# Designing a minibinder against a Sharpea haloacid dehalogenase family protein

A helical tryptophan, with its broad indole ring, is the most distinctive residue of the site considered here. The target is a Sharpea protein of the haloacid dehalogenase superfamily (subfamily IA, variant 3, with DD or ED in its third motif), and the binder is a 69-residue minibinder. All structures and binding effects described here are computed, not measured.

Target sequence: MKGAIFDVDGTLLDSMAIWTKADTIYLARHNIIATEELSRLFFNMTLEKSIAYMHDELHIPDSPALIKHDLLKIVEDFYEHEVELKDHMYDIIQKFKAKHIPMVIATSNTKSIIEKALSRLNVMDDFTYILTCDEAGVDKTTPAIYLKAAYYTNSSPSDTFVFEDALHGASSAKEGGFKVVGVFDDYSKDYKHDLMAIADYYLESDEDYQHFLEDI

Starting binder: VDYEALLDELERTDDPEAVFERARAALSEEEYQEFGDRVDRAARRGRLDSDEVYNEGAFEARRRRRRRR

Computed backbone of the complex, before any changes:
Amino acid sequence: MKGAIFDVDGTLLDSMAIWTKADTIYLARHNIIATEELSRLFFNMTLEKSIAYMHDELHIPDSPALIKHDLLKIVEDFYEHEVELKDHMYDIIQKFKAKHIPMVIATSNTKSIIEKALSRLNVMDDFTYILTCDEAGVDKTTPAIYLKAAYYTNSSPSDTFVFEDALHGASSAKEGGFKVVGVFDDYSKDYKHDLMAIADYYLESDEDYQHFLEDI
Amino acid sequence: VDYEALLDELERTDDPEAVFERARAALSEEEYQEFGDRVDRAARRGRLDSDEVYNEGAFEARRRRRRRR
């Protein structure tokens, strides 16, 4: 193998919980308890609708723009100050580094947020490039972002790992001819069997990670 | 308060969070709420791209993760 492409959220970083809990954290600052019922309601809303509900129905005095800013600030603060690498990901990064295998990120997140997290975790310099969906002008429903990321690893798809926790991204990478390393994440568990069926490796247990590290 | 200058800055910035945080620190509560209202109006009129100003697309994509069926 001559290159590695990493997804970030749910793959490199143990970050998926913040994207669904930001509402609960924000409401608590306004002395509003996010009950299970309210959380289920927001889960089924767009961001715009949930903000309108907070403003119009929960009577939060901030304008919608300010509610949105505060929600996004909660997420950014988590990345900058709290988020950790998923278990075993440091060992994988160090193994590829020792073998001189270039590592690139392909993410639907923003570059600045990811840079803050990786800098605090002291792994920023281990990645040659951070390619975002916005920069690439594509999403993860086609192979395009992974093919563009492979430009920065200078490797063919068949010689390049793609690490993904999400079935749609992993499927797109497989379609592009990449070697797929599926990563378990609690927020993607409903698609575990489908992901395992297409992946060349599936990493969930300590044993899965140890076997992978011995094979590479 | 030069709200137009703040909106112009939001239009051009790579770091909209910094603009909001400076505004929160510099403006009275009433002025900050007015700034928020003006941002909302500017987004509705297409002057500001809500996805770029708020990183809204990334937040929505990660918050809701679509199931394939």

Each mutant is built on the running best and compared with it. At first that is the starting binder, which cannot be placed reliably on the target.

Mutant 1. F20I, in binder helix 2, underperforms in silico. An aromatic ring gives way to a smaller, branched side chain, but neither version has a dependable pose, so no contact can explain the result.

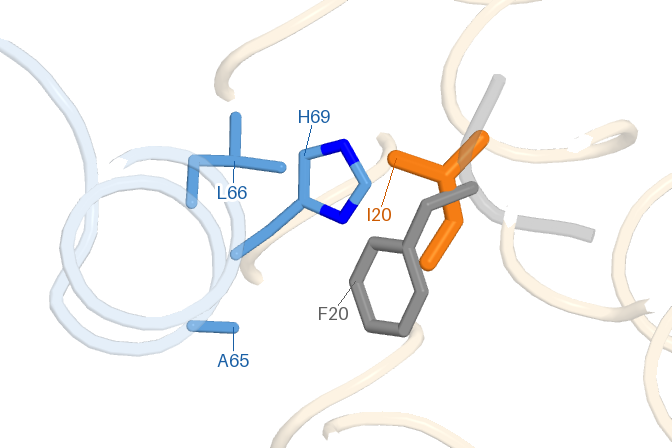
F20I near target Ala65, Leu66 and His69, with the old side chain gray, the new one orange and target residues blue. Only one of the repeated predictions is pictured each time, with dashes for its possible hydrogen bonds; only those that persist from model to model count as bonds in the text.

Mutant 2. G36Y in helix 3 and R66I in helix 5 are together computed to be unfavorable. One adds a ring and the other removes a positive charge. The placement remains uncertain, and their effects cannot be separated.

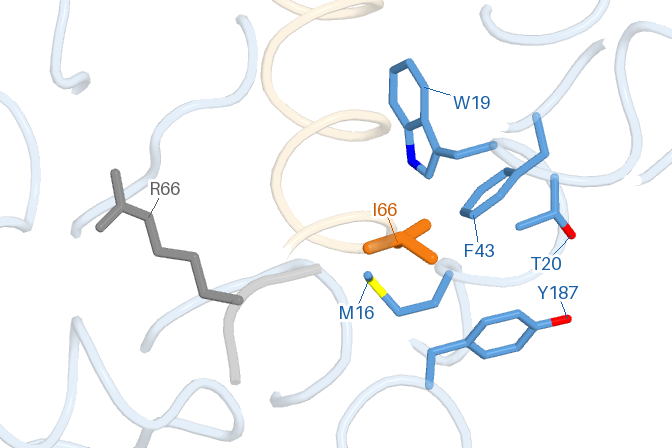
R66I near target Met16, Trp19 and Phe43, with the old binder laid onto the new pose.

Mutant 3. With G36F and R62Y, again in helices 3 and 5, the modelled interaction gets weaker. Both substitutions add aromatic surface, yet no trustworthy pose emerges to show what either ring touches.

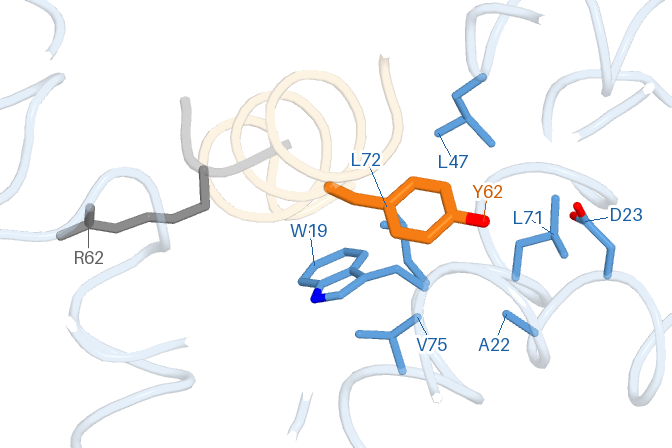
R62Y near target Trp19, Asp23 and Leu47, with the old binder superimposed on the new pose.

Mutant 4. D40F in helix 3, paired with N55W in a loop, is predicted to destabilize the complex. Small polar side chains become large aromatic ones, but the geometry is still too doubtful to supply a cause.

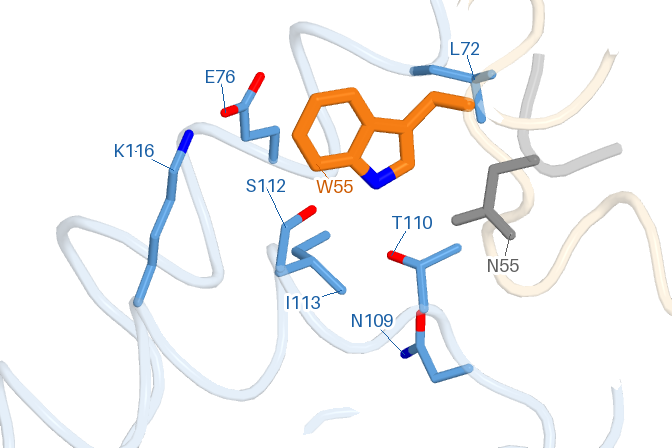
N55W near target Leu72, Asn109 and Thr110.

Mutant 5. The mutant carrying E17M in helix 2 and R62M in helix 5 is predicted to bind far more tightly. A well-defined pose appears, with binder Met17 against target His69, Leu72, Lys73 and Glu76, and binder Met62 against target Asp9 and Trp19. Flexible, uncharged side chains plausibly fit these surfaces at a lower desolvation cost, though neither substitution can be credited alone. Both are carried forward.

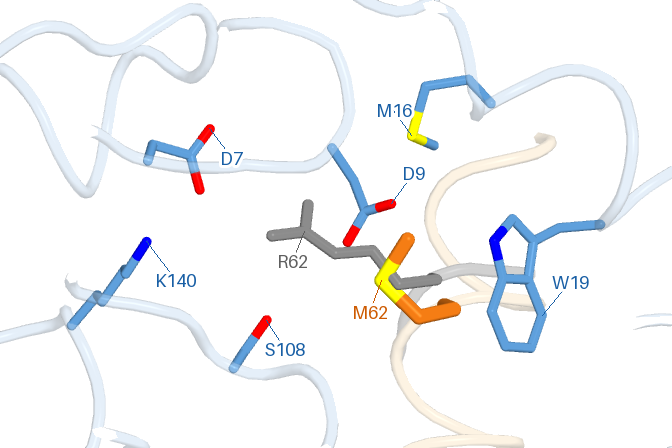
R62M near target Asp9, Met16 and Trp19.

Mutant 6. R24L, in helix 2, is computed to be strongly unfavorable. Binder Arg24 forms a salt bridge with target Asp70, which leucine cannot do, and the mutant loses its reliable placement. The charge pair probably helps to hold the helix in position.

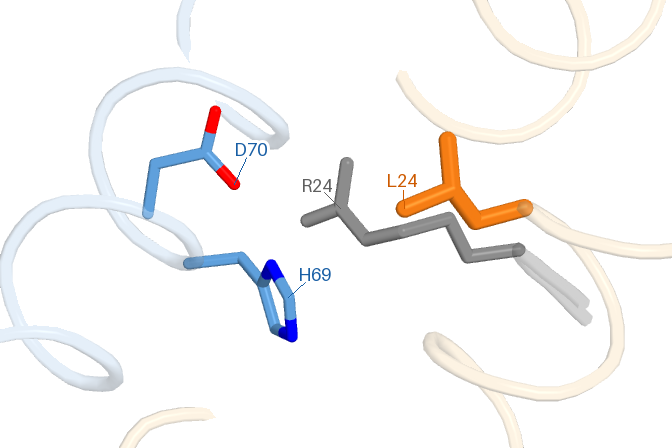
R24L beside target His69 and Asp70.

Mutant 7. Y32M, in helix 3, underperforms in silico. Either side chain rests on target Leu66, although methionine may cover it less well. Elsewhere, binder Gln33 gains a hydrogen bond to the backbone of target Ser63, binder Glu29 no longer crowds the like charge of target Asp62, and binder Tyr54 loses its bond to the backbone of target Ala65. These mixed changes give no clear explanation.

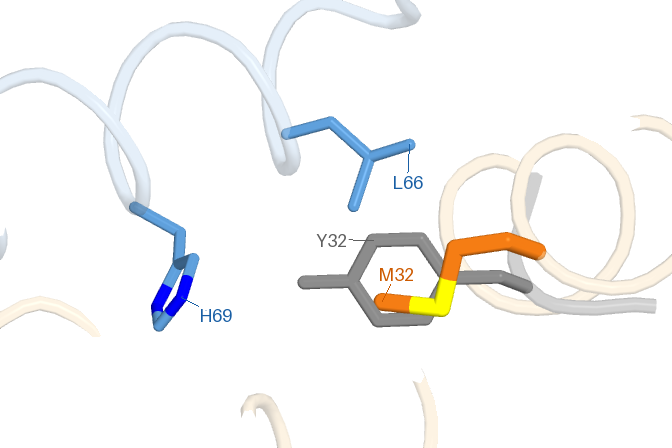
Y32M beside target Leu66 and His69.

Mutant 8. F20V in helix 2 and Y54F in helix 4 leave the modelled interaction about the same. Binder Phe20 touches target Leu66 and His69, whereas valine reaches only His69. Binder Phe54 keeps the tyrosine's packing against target Ala65, Lys68 and His69 but lacks its hydrogen bond. The substitutions may be neutral or may offset each other, and the pair is not kept.

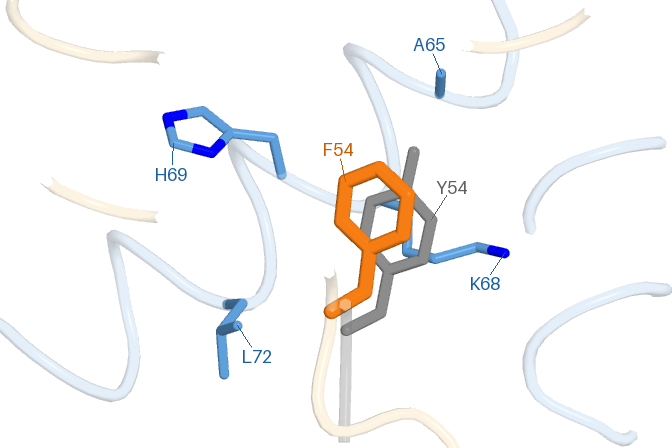
Y54F near target Ala65, Lys68, His69 and Leu72.

Mutant 9. With D37S in helix 3 and R65Y in helix 5, the binder is predicted to bind more weakly. Its residue 37 only grazes target Ser63 in either form. Binder Arg65 makes a salt bridge with target Asp165 and a hydrogen bond to the backbone of target Asp9; tyrosine gives up both, keeping contact with target Met16 and adding Trp19. Those lost polar contacts are the likelier cause.

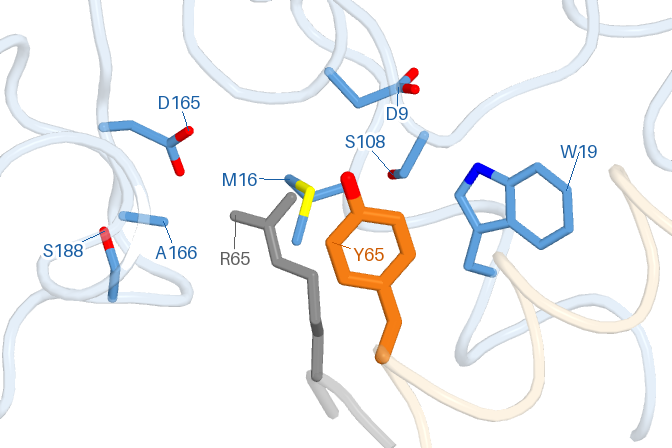
R65Y near target Asp9, Met16, Trp19 and Asp165.

Mutant 10. Y32F is predicted to destabilize the complex. The ring still lies on target Leu66, but binder Tyr54 loses its hydrogen bond to target Ala65 and its contact with His69. Since methionine also falls short here, the whole tyrosine, including its hydroxyl, may help to seat this part of the binder.

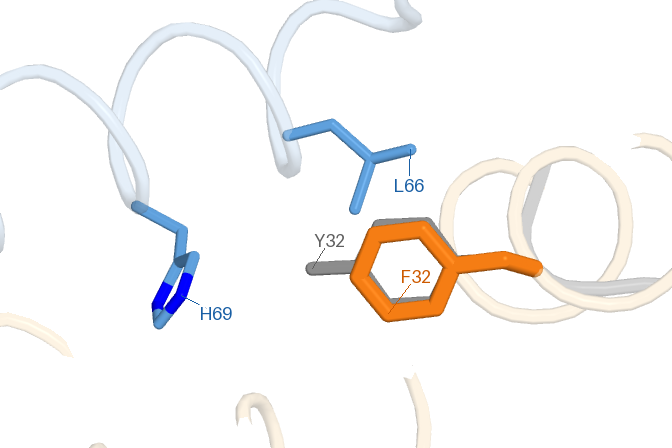
Y32F beside target Leu66 and His69.

Mutant 11. Y54F alone outperforms the running best in silico and is carried forward. The ring stays against target Ala65, Lys68 and His69 without the backbone hydrogen bond, and binder Arg67 gains contact with target Asn44. That bond may not repay the cost of stripping water from the hydroxyl. The result also suggests that F20V cancels this benefit in mutant 8.

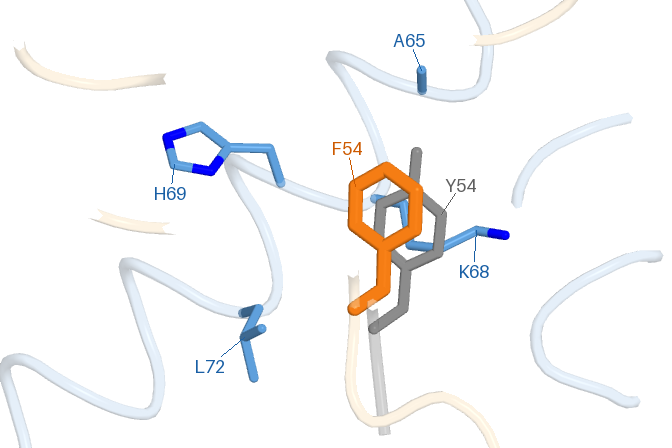
Y54F beside target Ala65, Lys68 and His69.

Mutant 12. M62P makes the modelled interaction much weaker. Binder Met62 now reaches target Asp9, Trp19 and Asn109, while proline touches only Trp19. The neighboring binder Arg63 also loses target Leu47 and Ser50. Proline is short and lacks a backbone amide hydrogen, so it probably distorts helix 5 as well as reducing the packing.

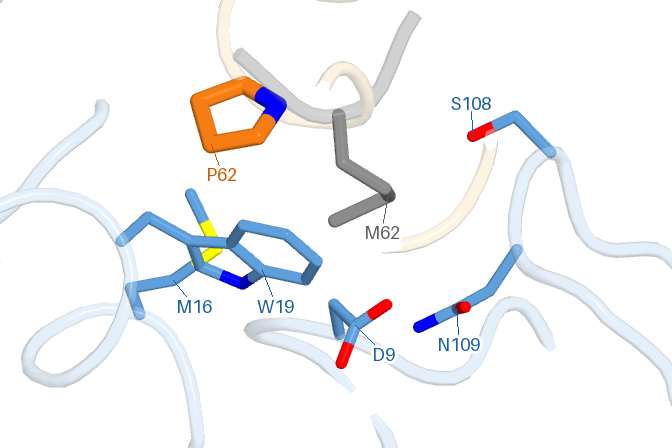
M62P near target Asp9, Trp19 and Asn109.

Mutant 13. F59N and M62R, both in helix 5, are computed to be highly unfavorable. Binder Phe59 sits among target Trp19, Leu47, Leu71 and Leu72, whereas asparagine meets Thr46 and the Leu47 backbone. The pose shifts, and binder Arg62 forms a salt bridge with target Asp23 and hydrogen bonds to Ser50 and the backbones of Phe42, Met45 and Thr46. These new polar contacts apparently cannot replace the original hydrophobic fit.

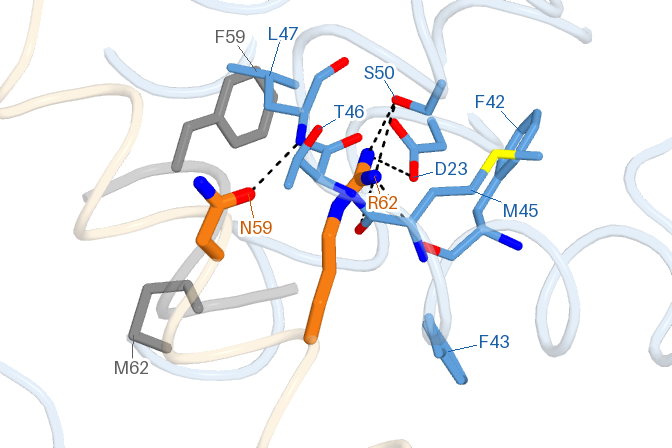
M62R and F59N near target Asp23, Thr46 and Leu47, with the old binder laid onto the new pose.

Mutant 14. R63N, in helix 5, underperforms by a wide margin in silico. Binder Arg63 pairs with target Asp23, lies against Leu47, and hydrogen bonds to Ser50 and the Met45 backbone. Asparagine contacts only target Thr46 and the Leu47 backbone, both of which binder Glu60 loses. A short, neutral side chain seems unable to span this polar patch.

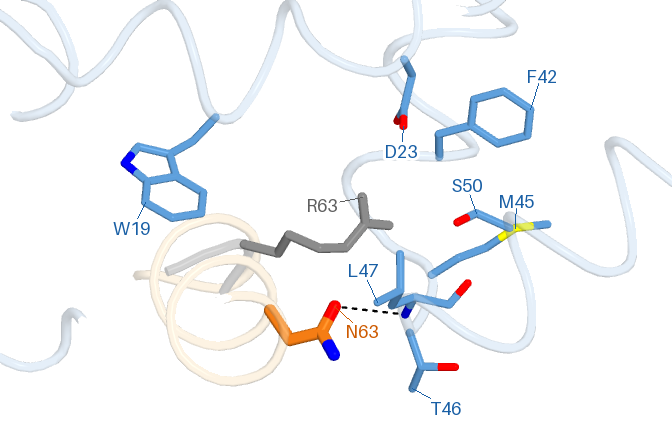
R63N near target Asp23, Met45, Leu47 and Ser50.

Mutant 15. D40M in helix 3 and F59V in helix 5 are predicted to destabilize the complex severely. Binder Asp40 hydrogen bonds to target Ser63 and the Ala65 backbone at the start of a helix, a role that methionine suits poorly. Valine is probably too small to fill the hydrophobic site of binder Phe59. No dependable pose remains, and either substitution could be responsible.

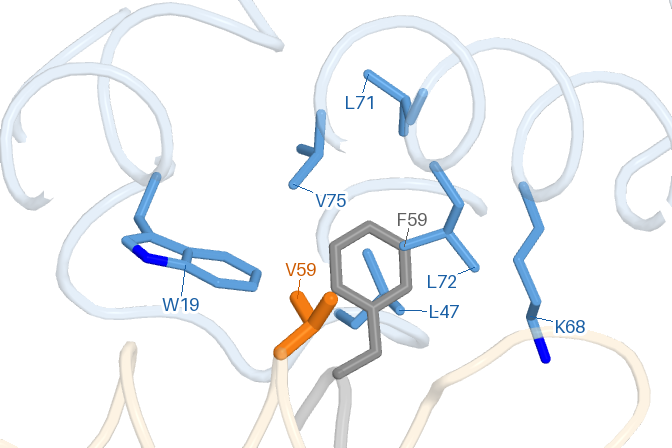
F59V near target Trp19, Leu47, Leu71 and Leu72.

Mutant 16. With R66A in helix 5, the modelled interaction gets stronger, and the substitution is kept. Binder Arg66 pairs with target Asp23, bonds to the Trp19 and Phe42 backbones, and lies against Trp19 and Phe43. Alanine touches only target Trp19, while binder Met62 gains target Met16 and binder Arg63 loses its bond to target Ser50. The contacts alone do not explain the gain, though a small, helix-favoring residue may ease crowding beside the indole.

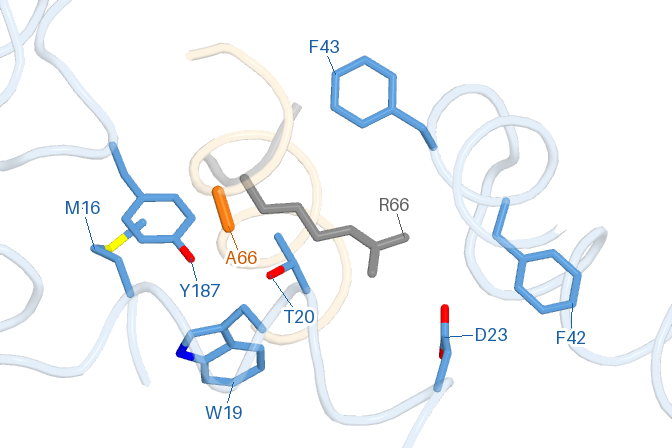
R66A near target Trp19, Asp23 and Phe43.

Mutant 16 is the best design overall. It carries E17M, Y54F, R62M and R66A, has a confidently modelled interface, and is predicted to bind far more tightly than the starting binder.

Final binder: VDYEALLDELERTDDPMAVFERARAALSEEEYQEFGDRVDRAARRGRLDSDEVFNEGAFEAMRRRARRR

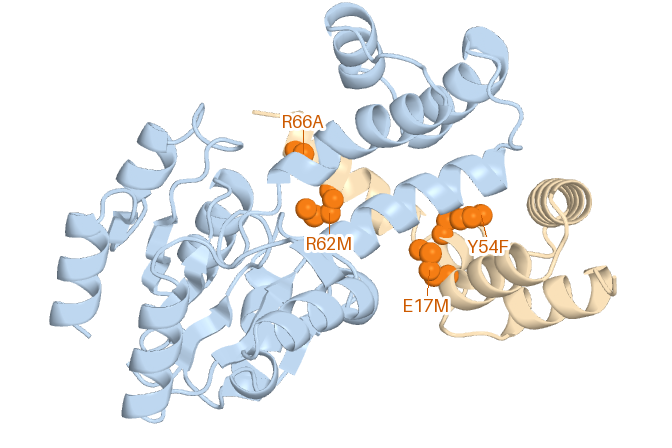
The final complex, with the target pale blue, the binder pale orange and side chains that differ from the start as orange spheres.

The predictions favor a binder that covers two neighboring target surfaces with nonpolar side chains. Around target Trp19, they favor binder Phe59, Met62 and a small Ala66. Along the target helix from Ala65 to Glu76, they favor binder Met17, Phe20, Tyr32 and Phe54, with the hydroxyl kept at 32 and omitted at 54. The evidence for positions 17, 20 and 59 comes from paired substitutions.

The predictions also favor specific polar partners: binder Arg24 facing target Asp70, and binder Arg63 reaching the target Met45 backbone. Paired substitutions give less direct support to binder Arg65 near target Asp7 and Asp165, and to binder Asp40 near target Ser63.

The changes to avoid, on this computed evidence, are proline at binder position 62, smaller side chains at 20 and 59, and removal of those polar partners. A hydrogen bond or salt bridge is not sufficient reason to keep a residue, however: at binder positions 54 and 66, the predictions favor giving them up.